# Nanobody loops on a predicted metal-binding protein: a residue-by-residue notebook

## The starting design and how it sat

The target was a predicted metal-binding, possibly nucleic acid-binding protein from Halanaerobiales; the sequence used may be one domain of it.

Target sequence: MEIDLSRLEETGSHGKISRQVDFPDISFRHEKLETPSPFKLELDIYSTKDSFVFSGILEGEILLTCSRCLEKFLHGIKLKIDEELMKNEIDDLSRVDLTSNLVEDILLSLPIKPVCSEDCKGLCSVCGHNLNEGDCGCNRESIDPRLAKLKEFYDKQ

The binder was a nanobody, a single antibody domain that usually meets its target through three loops, CDR1, CDR2 and CDR3. Residues are numbered sequentially along each chain.

Starting binder: EVQLQASGGGLVQAGGSLRLSCAASRSISGPYIMGWYRQAPGKQRELVASIGSLGYTLYPDSVKGRFAISRDNAENTVYLQMNSLKPEDTAVYYCNTRFSASQQFWGQGTQVTVSS

Predicted structure:
Amino acid sequence: MEIDLSRLEETGSHGKISRQVDFPDISFRHEKLETPSPFKLELDIYSTKDSFVFSGILEGEILLTCSRCLEKFLHGIKLKIDEELMKNEIDDLSRVDLTSNLVEDILLSLPIKPVCSEDCKGLCSVCGHNLNEGDCGCNRESIDPRLAKLKEFYDKQ
Amino acid sequence: EVQLQASGGGLVQAGGSLRLSCAASRSISGPYIMGWYRQAPGKQRELVASIGSLGYTLYPDSVKGRFAISRDNAENTVYLQMNSLKPEDTAVYYCNTRFSASQQFWGQGTQVTVSS
Repeated sequence: MEIDLSRLEETGSHGKISRQVDFPDISFRHEKLETPSPFKLELDIYSTKDSFVFSGILEGEILLTCSRCLEKFLHGIKLKIDEELMKNEIDDLSRVDLTSNLVEDILLSLPIKPVCSEDCKGLCSVCGHNLNEGDCGCNRESIDPRLAKLKEFYDKQ
Repeated sequence: EVQLQASGGGLVQAGGSLRLSCAASRSISGPYIMGWYRQAPGKQRELVASIGSLGYTLYPDSVKGRFAISRDNAENTVYLQMNSLKPEDTAVYYCNTRFSASQQFWGQGTQVTVSS
């Protein structure tokens, strides 16, 4: 996503942008994250002596995988954006790219262990059935057979 | 806090159609995810459809191609169009709004019964 700041170079200049933004290449912990729809970006842009300051809101949805049941679900995003770019670090004021700054803001906002619902029952540890779709009837107090063998040995002593 | 009112359930013959609606007490034009869930007797509540603030839809395979979710942000209302209904679709249907797993609100259910 590129922004033309050439008309805002003078100190004290102010601009506004409102647009849709796509993020096709987001990765988190080596997992590709899908953004099924464009995000809505509303920014105020302020020119200072040495920098451009960006202030606004980024809204959208991201498709996440539930850490309990492994089903995909939509996760809502509404972020306050506060970014600053130094003027001496910008090569072309007509083509300024904020994409990586916005992606980093999105990634920092994501839950460490996403769940589709706090009520999510997850997968059966024995057969892998999604327990939100009904109980599979397995005994979930079962332990790893290798651990069961060690426990049996321990209990004999 | 959002209050949700679901309606449009009823009795229908297999192969028929119903349209459910869910009115929200507050604006749903923000980044709220809206959804429909169903629960048959003796079963867990399951997702049937969800829709993002910009209209992206997600369906499980059991209803894909038969059900369509839509939202009207001006009327603060979410719809579920159910076509080619089967007896297996018999359940209480609930609408839901969520921002996160811990911030979600449920409407009262509406009964859908599909006779063979």

Nothing here was measured: the structures were computed, and how each sequence change fared was inferred from a structure prediction model's own judgment of the interface. The starting design had no placement on the target that could be trusted, so its contacts could not be described. It served as the first current lead.

## The CDR3 loop and the tip of CDR2

The first step made two replacements in CDR3, F99→H and Q104→S. Neither old residue had a reliable position against the target. Looking at F99→H with Q104→S, the predicted binding verdict was unfavorable, and the starting design stayed the current lead. H99 and S104 had no dependable placement either, so the contacts offer no explanation.

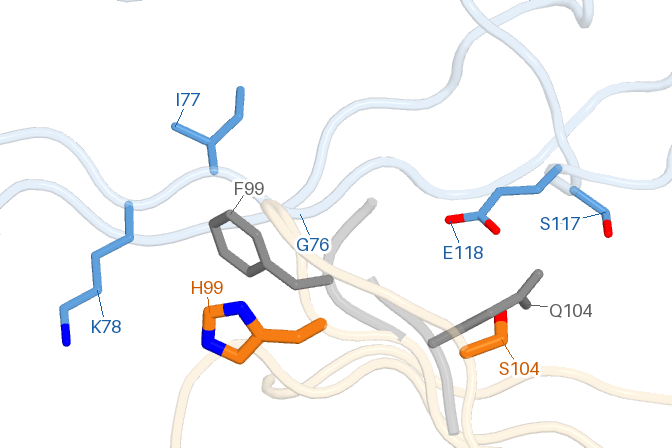
Close-up of F99→H and Q104→S near target residues G76, I77, K78, S117 and E118, with old side chains gray, new ones orange and the target's residues blue. Throughout, dashed lines are the polar contacts of just the one model drawn; the description keeps to bonds found in a majority of the models.

The next step paired L54→Y in CDR2 with Q104→E in CDR3. Again, neither old residue had a trusted position. Once both were made, the binder was predicted to grip the target more tightly than the current lead did, and the pair was carried forward. The complex now had a usable pose. Y54 lay against the target's G60 and E61, and its backbone hydrogen-bonded to E61; E104 only grazed the target's S117. Tyrosine's broad ring probably suited this surface, though the two replacements were not separated.

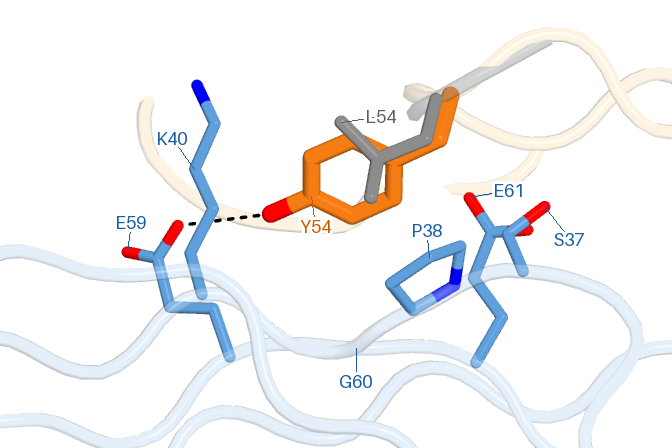
Close-up of L54→Y beside target residues S37, P38, K40, E59, G60 and E61.

## The hydrophobic patch under CDR1 and CDR2

This step combined I33→L in CDR1 with L58→M in CDR2. In the current lead, I33 rested on the target's E61 and L74, while L58 packed against its L63, F73 and L74. Per the model, binding after I33→L and L58→M, relative to the current lead, moved sharply downward, so neither was kept. The trusted pose was gone. All four side chains are hydrophobic, so polarity cannot be the reason; a poorer fit of shape is possible, at either position.

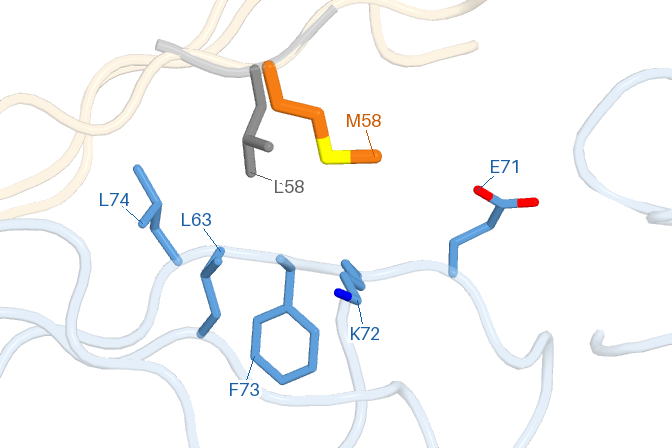
Close-up of L58→M, the variant laid onto the earlier design's pose, with target residues L63, E71, K72, F73 and L74.

I33 was replaced again, this time I33→H, together with A101→N in CDR3. I33 still rested on E61 and L74 of the target, and A101 lightly touched its V115 and E118. Predicted effect on affinity, I33→H with A101→N: strongly detrimental. The current lead was unchanged. No reliable pose remained for either new residue. Histidine is more polar than isoleucine and may have been a poor neighbor for L74, but A101→N could have contributed.

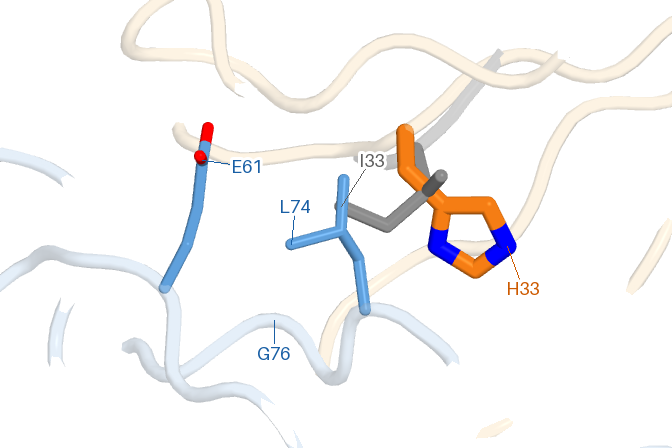
Close-up of I33→H, the variant laid onto the earlier design's pose, with target residues E61, L74 and G76.

The following step joined G30→A in CDR1 to F99→Y in CDR3. G30 had slight contact with the target's E59 and K78, and F99 packed on K78. G30→A and F99→Y, when placed in the current lead, were predicted to leave binding about where it was, and they were not carried forward. A30 lost its slight contact, while Y99 still packed on K78. Both versions of residue 99 offered an aromatic ring to the lysine, which may be why little changed.

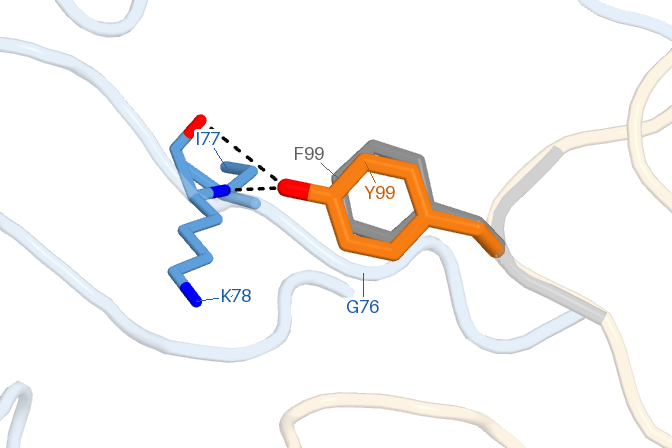
Close-up of F99→Y with target residues G76, I77 and K78.

Two CDR2 replacements came next, G52→D and L58→G. G52 made faint contact with E61 and L74 of the target; L58 packed on its L63, F73 and L74. Curator note: with G52→D and L58→G in place, the binder was predicted to bind the target plausibly about the same, and the current lead stood. The pose, however, was different. D52 formed a salt bridge with the target's R68, and G58 had only light contact with S125, E141 and S142. The new charge pair may have offset the lost hydrophobic packing, but a similar prediction in another pose says little about the original site.

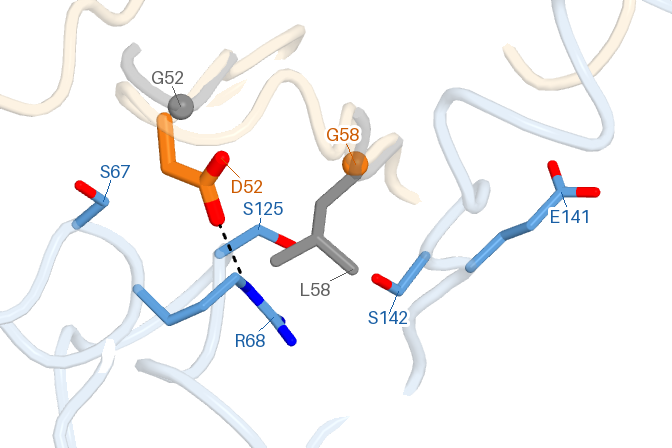
Close-up of L58→G and G52→D, the old binder laid onto the new pose, with target residues S67, R68, S125, E141 and S142.

## The base of CDR3, then the loop rims

This step placed R98→I and A101→L in CDR3. R98's side chain had hydrogen-bonded to the backbone of the target's C116, and A101 touched V115 and E118 lightly. Looking at R98→I with A101→L, the predicted binding verdict was strongly unfavorable, and the current lead was retained. The confident pose disappeared. Isoleucine's side chain cannot form the hydrogen bond that arginine made, a likely part of the loss, although the bulkier L101 was not tested alone.

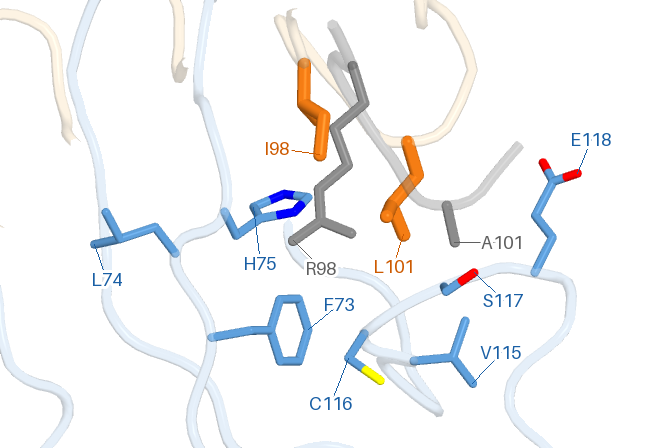
Close-up of A101→L and R98→I with target residues F73, L74, H75, V115, C116, S117 and E118.

S29→D in CDR1 and L58→I in CDR2 were then tried together. S29 had brushed the target's K78; L58 packed on L63, F73 and L74. Once both were made, the binder was predicted to grip the target more tightly than the current lead did, and both were carried forward. I58 kept its packing on F73 and L74 but not on L63. D29 sat near the target's E59, a like charge that would not be expected to help. The contacts therefore do not explain the gain.

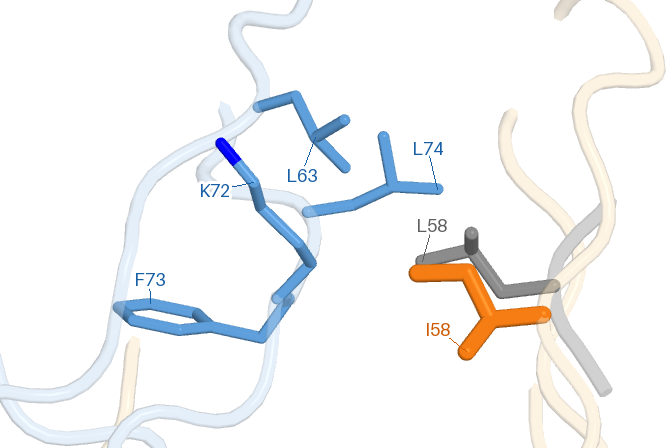
Close-up of L58→I with target residues L63, K72, F73 and L74.

The next pair was S100→D and S102→G, both in CDR3. S100 had no lasting contact with the target, and S102 only skimmed its E118. Per the model, binding after S100→D and S102→G, relative to the current lead, moved upward, and the pair joined the lead. D100 just reached the target's G76, G102 touched nothing steadily, and A101 lost its packing on S117. These changes do not account for the improvement.

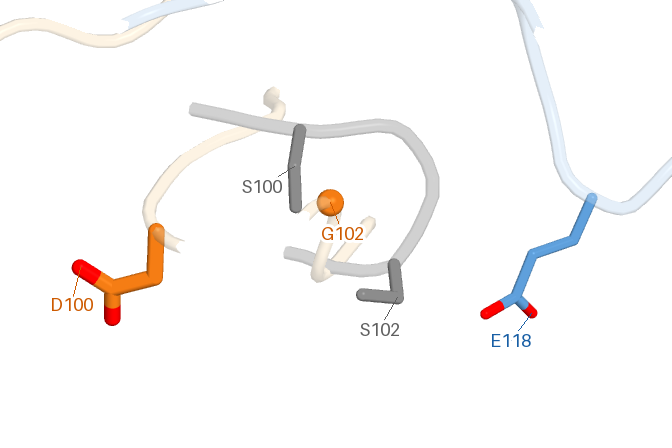
Close-up of S102→G and S100→D with target residue E118.

F99→D followed as a single replacement in CDR3. In this lead, F99 no longer had a steady contact with the target. Predicted effect on affinity, F99→D: beneficial. It was carried forward. D99 had no steady contact either, but its neighbor D100 now packed on the target's G76, and D29 was no longer close to E59. Any benefit of D99 was thus probably indirect, and the contacts do not show how it arose.

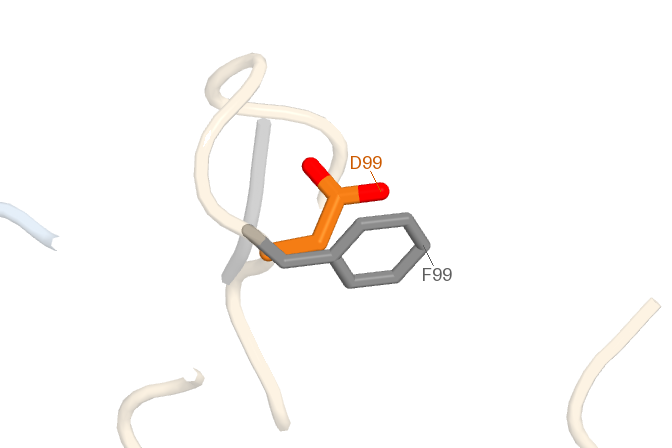
Close-up of F99→D, with no target residue close enough to be drawn.

## The arginine of CDR3 and the middle of CDR2

Here G52→D returned, now with R98→H. G52 touched the target's E61 and L74 slightly. R98 packed on F73, and its side chain hydrogen-bonded to the backbone of V115 and C116. G52→D and R98→H, when placed in the current lead, were predicted to shift binding very unfavorably, and both were dropped. No trusted pose survived. Histidine is shorter than arginine and may not have filled both of its roles, though D52 also introduced a negative charge near the target's E61.

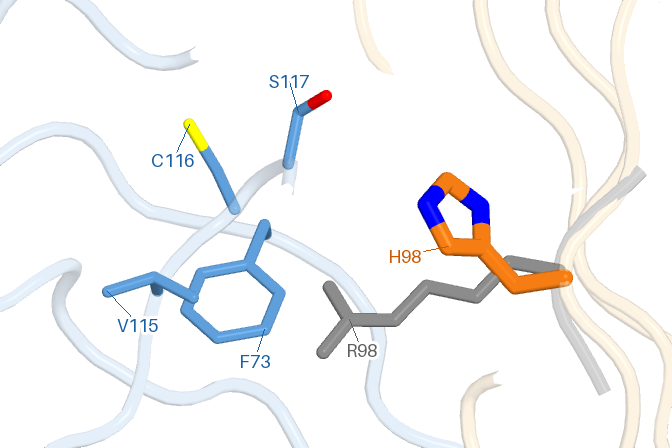
Close-up of R98→H, the variant laid onto the earlier design's pose, with target residues F73, V115, C116 and S117.

Y56→R was made alone in CDR2. Y56 packed against P36, L63 and L74 of the target. Curator note: with Y56→R in place, the binder was predicted to bind the target plausibly much worse, so Y56 stayed. R56 had no dependable placement. The likely reason is that a charged side chain is a poor substitute for an aromatic ring against this largely hydrophobic patch.

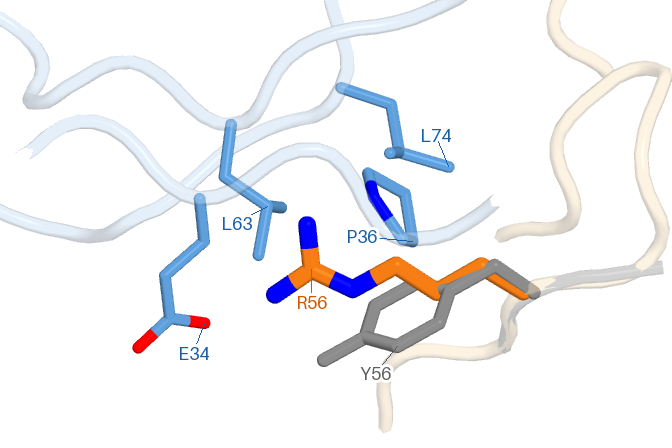
Close-up of Y56→R, the variant laid onto the earlier design's pose, with target residues E34, P36, L63 and L74.

## The tip of CDR3 and the CDR1 charge

D100→T was another single replacement. D100 had packed on the target's G76 and I77. Looking at D100→T, the predicted binding verdict was favorable, and T100 entered the current lead. It packed on the same two residues. Threonine is uncharged and carries a methyl group, so it was probably more at ease beside I77 than aspartate was.

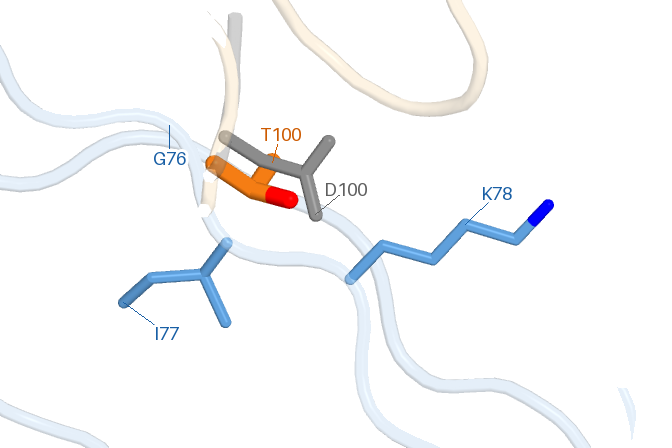
Close-up of D100→T with target residues G76, I77 and K78.

In CDR1, D29→Y was paired with Y32→F. D29 now packed on the target's K78 and formed a salt bridge with it; Y32 barely met E61. Once both were made, the binder was predicted to grip the target more loosely than the current lead did, and neither was kept. Y29 still packed on K78, while F32 had no steady contact. Tyrosine could not supply the negative charge that paired with the lysine, a plausible cause, though Y32→F was changed too.

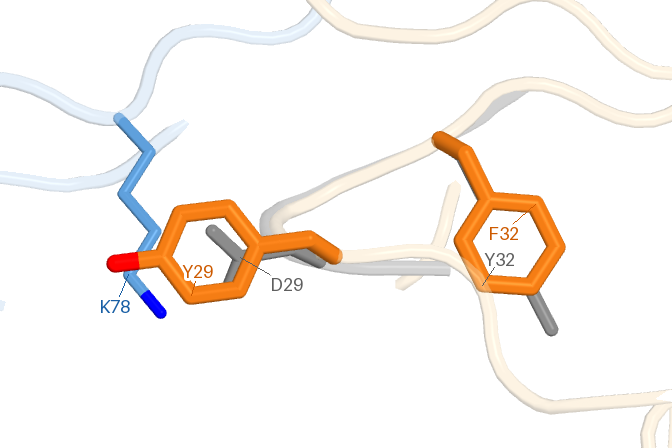
Close-up of D29→Y and Y32→F with target residue K78.

## Aromatic and glycine positions in CDR1 and CDR2

This step combined Y32→L in CDR1 with G52→P in CDR2. Y32 had slight contact with the target's E61, and G52 with E61 and L74. Per the model, binding after Y32→L and G52→P, relative to the current lead, moved steeply downward, and the lead was unchanged. The confident pose was lost. Such light contacts do not explain so large a drop; proline's stiffness in place of flexible glycine may have disturbed the loop.

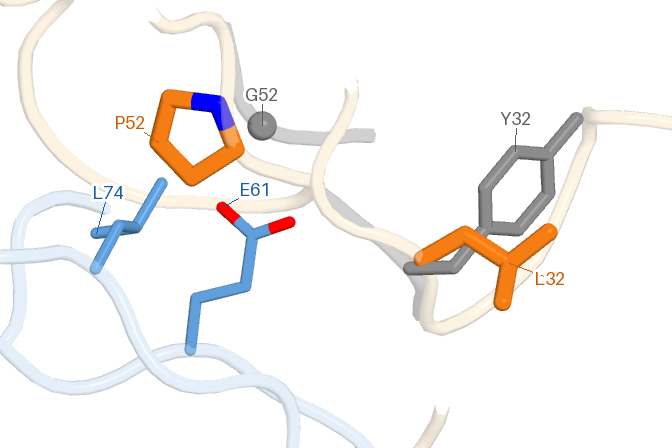
Close-up of G52→P and Y32→L, the variant laid onto the earlier design's pose, with target residues E61 and L74.

Y54→H and Y56→V were tried together in CDR2. Y54 packed on the target's K40, G60 and E61, and Y56 on its P36, L63 and L74. Predicted effect on affinity, Y54→H with Y56→V: strongly detrimental. Both tyrosines stayed. H54 made only light contact with S37, G60 and E61; V56 kept P36 and L74 but lost L63, even as I58 gained packing on L74. The smaller side chains probably covered less of the target.

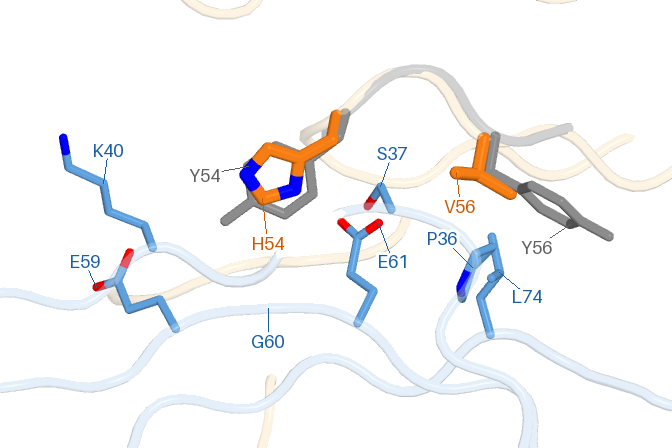
Close-up of Y56→V and Y54→H with target residues P36, S37, K40, E59, G60, E61 and L74.

## The final complex

The lead that included D100→T remained the overall best, and was predicted to bind far better than the starting design.

Final binder: EVQLQASGGGLVQAGGSLRLSCAASRSIDGPYIMGWYRQAPGKQRELVASIGSYGYTIYPDSVKGRFAISRDNAENTVYLQMNSLKPEDTAVYYCNTRDTAGQEFWGQGTQVTVSS

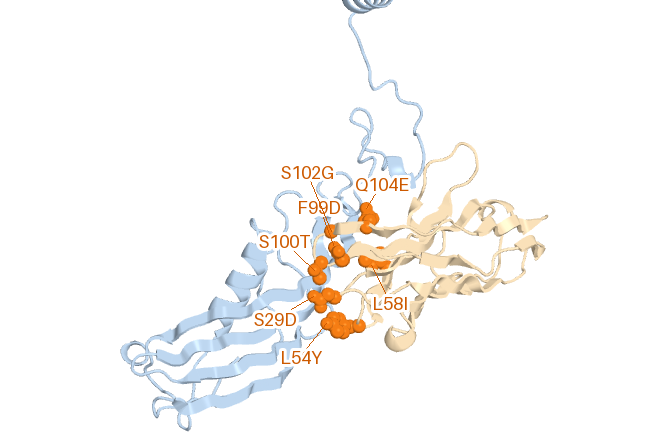
The whole final complex, target pale blue and binder pale orange, with side chains that differ from the start shown as orange spheres.

## What this target wants from a binder

The predictions favor a CDR2 with tyrosines at 54 and 56. Y54 covers the target's K40, G60 and E61, while Y56 fills the patch formed by P36, L63 and L74. Arginine at 56 failed on its own; the histidine and valine replacements failed only as a pair. Beside them, I33 packs on L74 and I58 on F73. Hydrophobic side chains suit both places, but leucine at 33 and methionine at 58 failed together, so greasiness alone may not be enough.

In CDR3, R98 is best kept for its hydrogen bond to the target's backbone at V115; isoleucine and histidine both did badly there, each alongside another change. T100, small and uncharged, suits G76 and I77 better than aspartate. D99 was favored over phenylalanine without a direct contact to explain it. E104 hydrogen-bonds to S117 and to the backbone of E118, but its own contribution was never isolated.

At the CDR1 edge, an acidic residue at 29 can pair with the target's K78, although its value was tested only in combination. The framework's R45 also forms a salt bridge with the target's D119, but was never varied. What to avoid, on these predictions, is charge against the hydrophobic patch and loss of the arginine at 98; replacing G52 also looks risky, though it was never changed alone.